Mutations in a nanobody designed against a Bacteroidota nucleotidyl transferase domain protein

The target was a polymerase nucleotidyl transferase domain-containing protein from Bacteroidota, possibly a single domain of it.

Target sequence: MIEKSIILGLILKIANSINPDKIFLIGSYASGNANNDSDIDLLVIKETKEPKYKRSIEIQRLLIGTKLPVDVVVYTNEEFEKEKNKNYSFVNVAIQDAQLMYERK

Starting nanobody (VHH), numbered sequentially along the chain: QVQLQESGGGLVQAGGSLRLSCAASGSISSVDNAGWYRQAPGKQREFVAISAGDYLDYAGSVKGRFTISRDNAKNTVYLQMNSLEPEDTAVYYCNVYDNLRTYWGQGTQVTVSA

Here is the predicted structure of the unmutated complex.
Amino acid sequence: MIEKSIILGLILKIANSINPDKIFLIGSYASGNANNDSDIDLLVIKETKEPKYKRSIEIQRLLIGTKLPVDVVVYTNEEFEKEKNKNYSFVNVAIQDAQLMYERK
Amino acid sequence: QVQLQESGGGLVQAGGSLRLSCAASGSISSVDNAGWYRQAPGKQREFVAISAGDYLDYAGSVKGRFTISRDNAKNTVYLQMNSLEPEDTAVYYCNVYDNLRTYWGQGTQVTVSA
Repeated sequence: MIEKSIILGLILKIANSINPDKIFLIGSYASGNANNDSDIDLLVIKETKEPKYKRSIEIQRLLIGTKLPVDVVVYTNEEFEKEKNKNYSFVNVAIQDAQLMYERK
Repeated sequence: QVQLQESGGGLVQAGGSLRLSCAASGSISSVDNAGWYRQAPGKQREFVAISAGDYLDYAGSVKGRFTISRDNAKNTVYLQMNSLEPEDTAVYYCNVYDNLRTYWGQGTQVTVSA
């Protein structure tokens, strides 16, 4: 199990380097169901023109030295708002137990 | 509102040491989650160090030479910089995460002469 302080460190590093709009903790760490094999799942809201499958590369490179099991998905704000309201979408399901960890002012 | 003020910068010869301080004031809960970044002229701001609770992380170029620490009683974050090199010359910014947001200081100049 990865401690909350480590998760906050990852959040801080992403926020300061990538300048996203929001970062949510999602998945088993957010719901309290994490075990020793669980990844840290992060949903990042950031404006970008990259296709979805490429968006996380920059963030994964930023985190590679930590050697922590982190999965990152990146949505634009428009995509997030549309998907949040779509029943059974990935975002709709993920946000149910999500914890907002960072929000740009 | 939160305000951050860096101090402790200056001119130092290569091999020397400096200790930067970052005092947080205003409506801040703690400095448990803080970092240091730097920006040299004509370059993008780059990561130096992050402290989040007991978690510490450093840029590869400063590992073993720089140490981030904090004093929550004084709401102050520190960066101890040893074995300074001319390539460490930059404006250093502290950063604190509190209540879902990050805050930045105005920066302090560090100049390392050969």

All structures and binding effects below were computed, and should be read as plausible estimates rather than measurements.

The first design carried p.Tyr55Met in the binder's CDR2, where the tyrosine lay against Ser5, Ile6 and Gly9 of a target helix. Computed binding went down. Methionine retained Ile6 and Gly9 but lost Ser5, and binder Ala52 lost target Leu8. A flexible chain probably covered this helix less well than a flat ring.

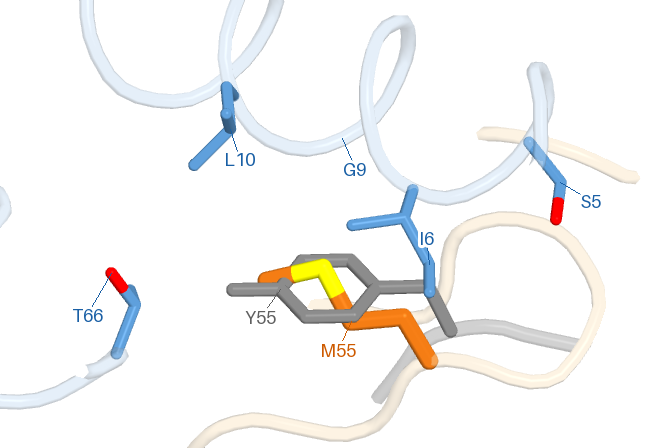
p.Tyr55Met beside target Ser5, Ile6 and Gly9, with the old side chain gray, the new one orange and target residues blue. Only one of the repeated predictions is pictured each time, with dashes for its possible hydrogen bonds; only those that persist from model to model count as bonds in the text.

In CDR3, p.Thr102Glu replaced a threonine that rested on target Tyr102. Predicted affinity fell sharply relative to the starting design. The complex could not be modelled reliably, perhaps because a longer, charged side chain was poorly accommodated beside the aromatic ring.

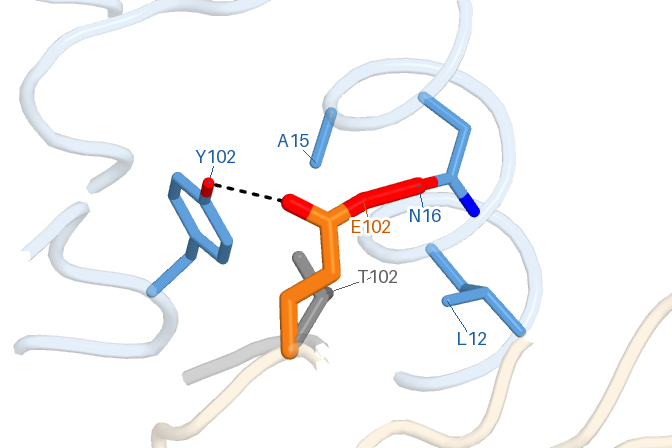
p.Thr102Glu with target Leu12, Ala15, Asn16 and Tyr102.

The next design combined p.Ser51Phe in CDR2 with p.Tyr97Met in CDR3. Ser51 only grazed target Leu12, whereas Tyr97 contacted target Leu12, Met101 and Tyr102 and hydrogen-bonded to the Met101 backbone. The pair was predicted to impair binding severely. No dependable arrangement emerged, and either the added bulk or the lost tyrosine could have been responsible.

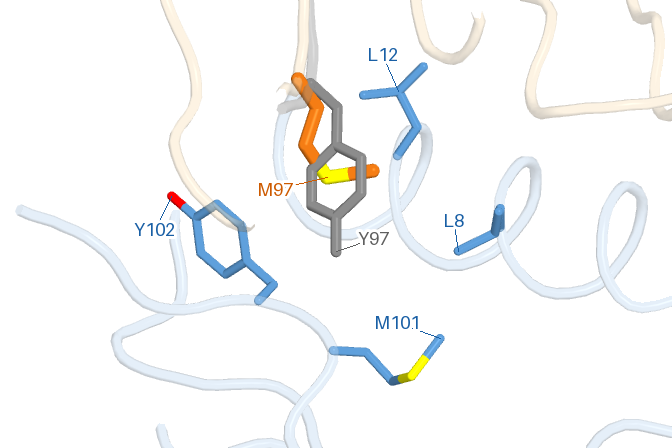
p.Tyr97Met, overlaid on the earlier pose, with target Leu8, Leu12, Met101 and Tyr102.

The CDR2 mutation p.Asp54Arg reversed the charge of a residue in marginal contact with target Ser5. Computed binding was essentially unchanged, and the starting design remained the running best. Arginine formed a salt bridge with target Glu3, but such pairs often contribute little at a solvent-exposed edge.

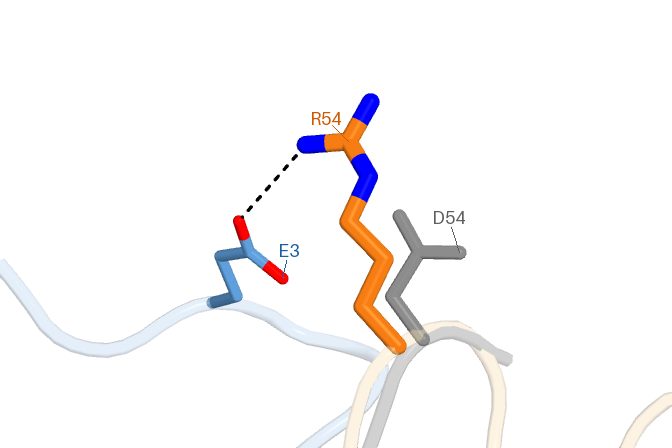
p.Asp54Arg with target Glu3.

Together, p.Tyr55His and p.Tyr97Asn replaced the binder tyrosines that met the target's Ser5–Gly9 stretch and its Leu12, Met101 and Tyr102, respectively. This was expected to reduce affinity greatly. The binder's placement became uncertain. Both replacements offered less nonpolar surface, although their effects could not be separated.

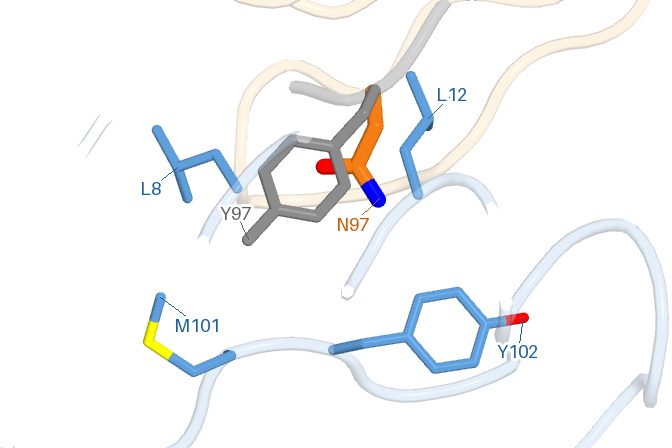
p.Tyr97Asn, overlaid on the earlier pose, with target Leu8, Leu12, Met101 and Tyr102.

At the base of CDR3, p.Asn95His altered a residue that hydrogen-bonded to target Asn16. Predicted affinity dropped steeply. With no trustworthy model of the complex, the cause was unclear, though the imidazole's polar atoms may have been badly positioned for this site.

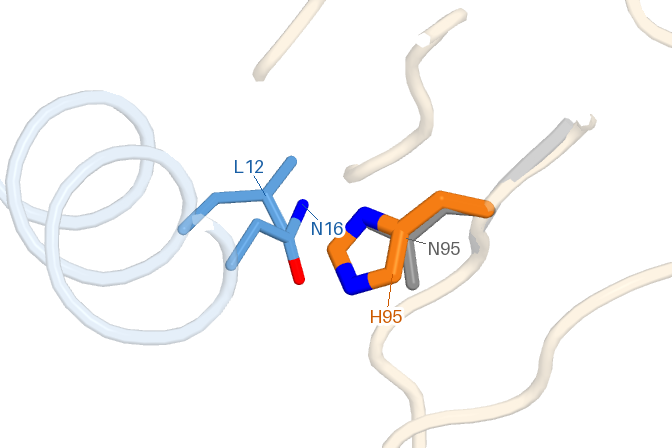
p.Asn95His, overlaid on the earlier pose, with target Leu12 and Asn16.

The same hydrogen-bonding asparagine was then exchanged through p.Asn95Asp. Computed binding went up, making this the running best. Aspartate kept the bond to target Asn16 while the surrounding contacts shifted. Binder Asn33 replaced Ala52 against target Leu8, binder Ile50 moved from target Lys13 to Gly9, and binder Arg45 bonded to the Asn16 backbone as binder Tyr37 lost its bond to that residue. The gain may have reflected this reseating.

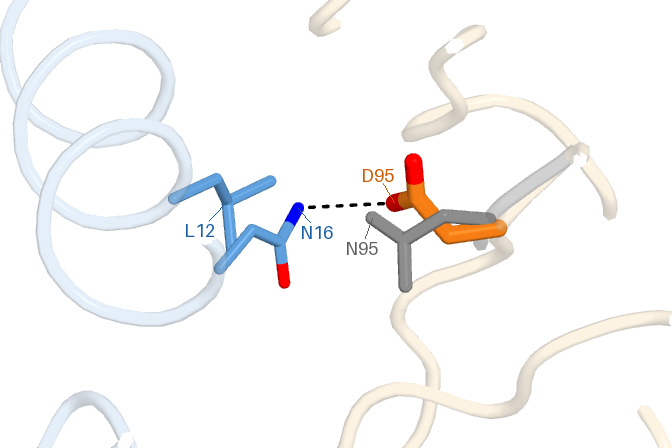
p.Asn95Asp with target Leu12 and Asn16.

On that background, p.Tyr97Leu removed a ring that now contacted target Leu8, Leu12 and Met101 and still bonded to the Met101 backbone. The mutation was predicted to impair binding strongly. No credible complex was obtained, suggesting that hydrophobicity alone could not replace the tyrosine's shape and hydroxyl.

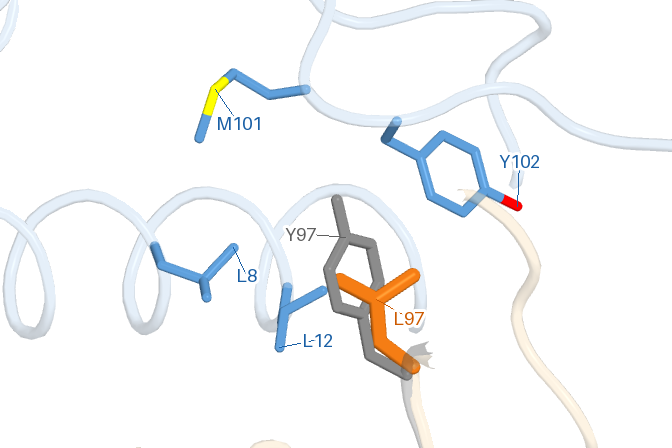
p.Tyr97Leu, overlaid on the earlier pose, with target Leu8, Leu12, Met101 and Tyr102.

Another design paired p.Ala52Thr in CDR2 with p.Arg101Gln in CDR3. The alanine lightly brushed target Ser5 and Gly9, and the arginine lay alongside target Lys105. Predicted affinity rose, and both mutations joined the running best. Threonine hydrogen-bonded to the Ser5 backbone and fitted against target Leu8 and Gly9, while glutamine kept the Lys105 contact without a positive charge. Closer packing, reduced repulsion or both could have explained the gain.

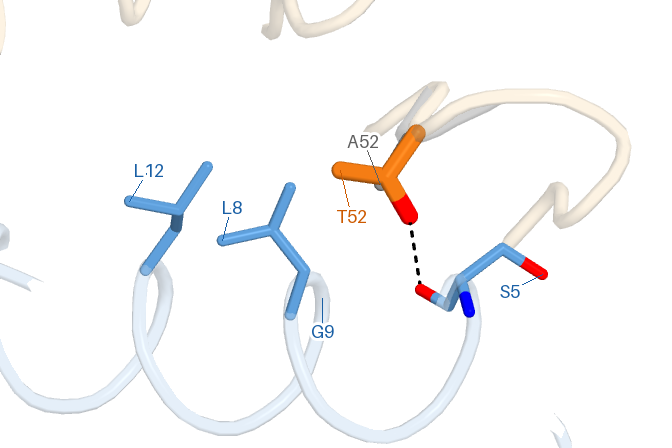
p.Ala52Thr with target Ser5, Leu8, Gly9 and Leu12.

Next, p.Tyr97Asn was tested alone, replacing the tyrosine that met target Leu8 and Leu12 and bonded to the Met101 backbone. Computed binding went down markedly. The docking was unreliable, probably because a short amide could neither cover the leucines nor reach the backbone.

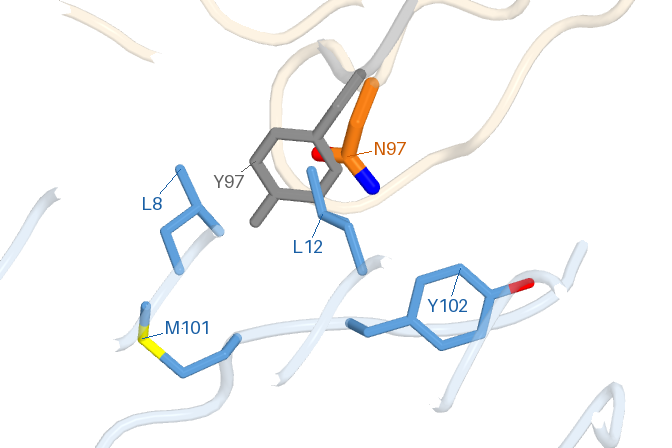
p.Tyr97Asn, overlaid on the earlier pose, with target Leu8, Leu12, Met101 and Tyr102.

The mutations p.Tyr97Met and p.Leu100Lys changed that tyrosine along with a second CDR3 residue. Binder Leu100 sat against target Leu100 and Met101 and made a main-chain hydrogen bond with the backbone of target Glu103. A large fall in affinity was predicted. The binding mode was unresolved, and losing the ring, placing a charge on a nonpolar patch, or both might have been the cause.

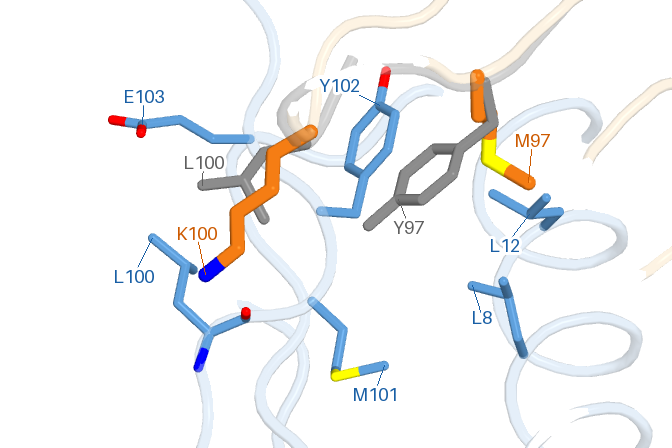
p.Tyr97Met and p.Leu100Lys, overlaid on the earlier pose, with target Leu8, Leu12 and Leu100 through Glu103.

In CDR2, p.Tyr55Ile replaced the ring spanning target Ser5, Ile6 and Gly9. This was expected to reduce affinity substantially. Isoleucine touched Ser5 and Ile6 but missed Gly9. Like methionine, it apparently could not match a ring lying over the flat surface that glycine leaves on a helix.

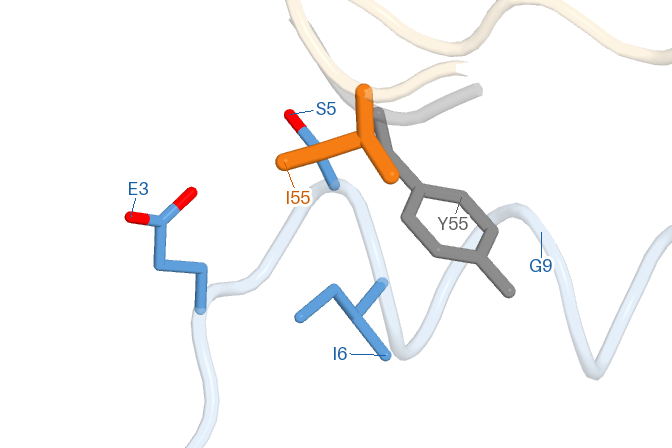
p.Tyr55Ile with target Glu3, Ser5, Ile6 and Gly9.

With p.Tyr97Ser, a small alcohol took the place of the tyrosine contacting target Leu8, Leu12 and the Met101 backbone. Predicted affinity fell heavily. The complex was poorly defined. Serine retained a hydroxyl, but presumably lacked the reach and surface that the ring supplied.

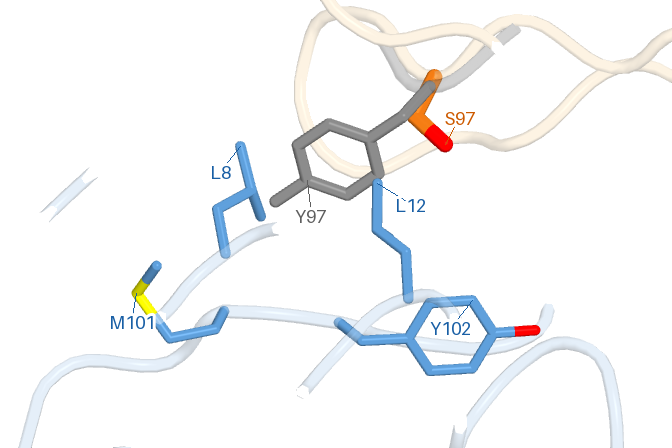
p.Tyr97Ser, overlaid on the earlier pose, with target Leu8, Leu12, Met101 and Tyr102.

The mutation p.Thr52Arg changed the CDR2 threonine that bonded to the target's Ser5 backbone and nestled against Leu8 and Gly9. Computed binding went far down. No convincing placement was found, probably because a long, charged side chain had little room so close to the helix.

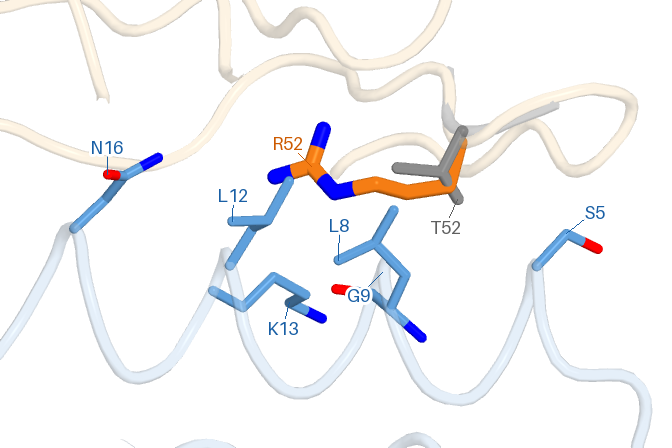
p.Thr52Arg, overlaid on the earlier pose, with target Ser5, Leu8, Gly9, Leu12, Lys13 and Asn16.

In CDR3, p.Leu100Trp enlarged the residue that touched target Leu100 and Met101 and paired with the Glu103 backbone. It was predicted to impair binding severely. The model gave no secure orientation. The indole may have been too bulky to let the two main chains meet.

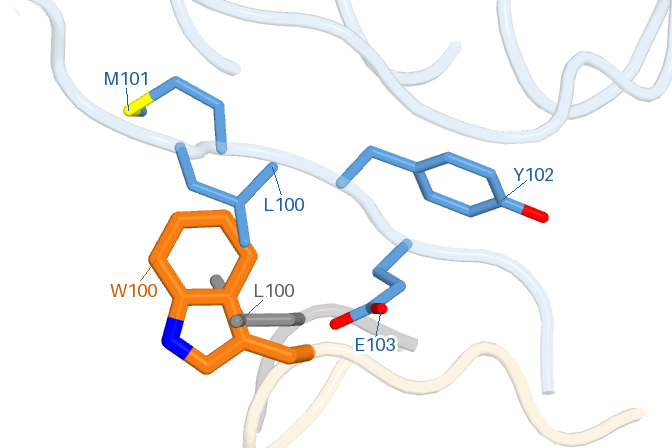
p.Leu100Trp, overlaid on the earlier pose, with target Leu100, Met101, Tyr102 and Glu103.

The CDR3 mutation p.Asp95Phe replaced the aspartate that hydrogen-bonded to target Asn16. It was expected to enhance affinity and became the running best. Phenylalanine lost the bond and only skimmed target Leu12 and Asn16, so the contacts did not explain the gain. Removing a partly buried charge might have helped, and the earlier histidine result was evidently not a matter of size alone.

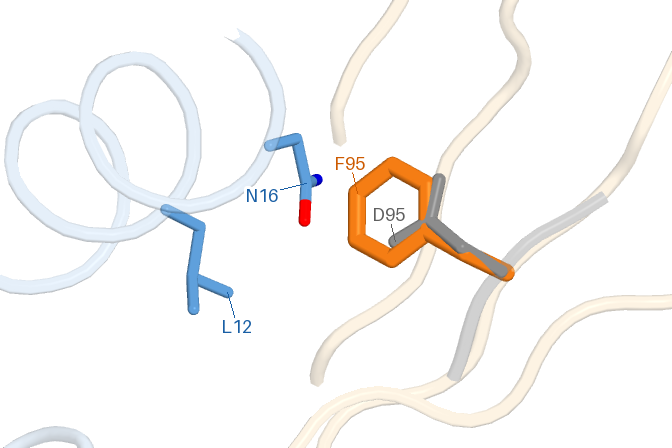
p.Asp95Phe with target Leu12 and Asn16.

A further design joined p.Thr52Ser with p.Phe95Gln. The threonine had engaged target Ser5, Leu8 and Gly9, while the phenylalanine lay loosely by target Leu12 and Asn16. Predicted affinity fell sharply. Serine bonded to the Ser5 and Gly9 backbones but lost the threonine's packing, and glutamine touched and bonded to Asn16. Binder Tyr37 regained its Asn16 bond and Ile50 its Lys13 contact, while Tyr55 lost Ser5. The added hydrogen bonds apparently did not offset the lost nonpolar surface, though neither mutation was isolated.

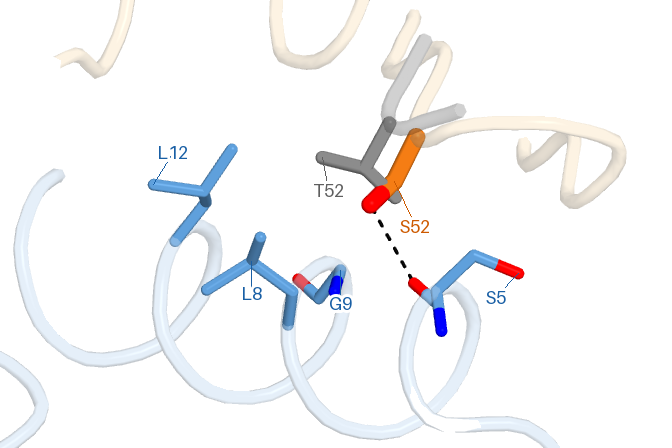
p.Thr52Ser with target Ser5, Leu8, Gly9 and Leu12.

The best design overall carried p.Ala52Thr, p.Asn95Phe and p.Arg101Gln. Its interface was modelled with confidence, and its predicted affinity was far above that of the start.

Final sequence: QVQLQESGGGLVQAGGSLRLSCAASGSISSVDNAGWYRQAPGKQREFVAISTGDYLDYAGSVKGRFTISRDNAKNTVYLQMNSLEPEDTAVYYCFVYDNLQTYWGQGTQVTVSA

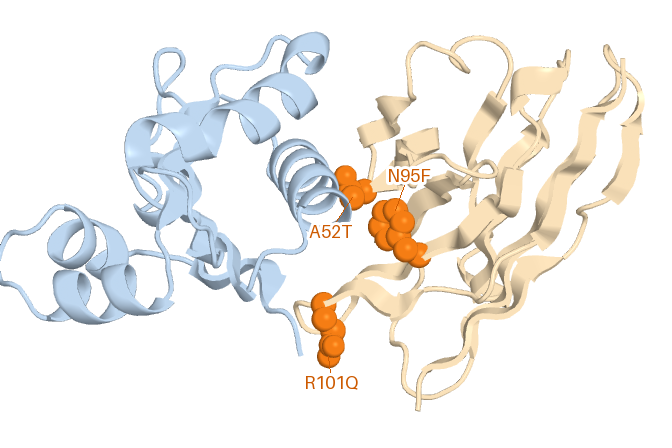
The final complex, with the target pale blue, the binder pale orange and side chains differing from the start as orange spheres.

For this target, the predictions favored a binder covering both the Ser5–Asn16 helix and the Leu100–Glu103 strand. Binder Tyr97 linked them through its ring and hydroxyl, and every design replacing it fared much worse. Against the helix, the preferred binder residues were tyrosine at 55 and a compact threonine at 52. Along the strand, they were leucine at 100 and threonine at 102, with neutral glutamine at 101, a choice tested only alongside Thr52. Phenylalanine did best at binder position 95, where a hydrogen bond to target Asn16 proved dispensable. The salt bridge from binder Asp57 to target Lys13 and the framework contacts of binder Tyr37, Phe47 and Trp104 were present at both start and finish, but were not tested. The predictions argued against aliphatic replacements for either key tyrosine, arginine at 52, histidine at 95, tryptophan at 100 and glutamate at 102, and extra polar contacts did not by themselves make a better design.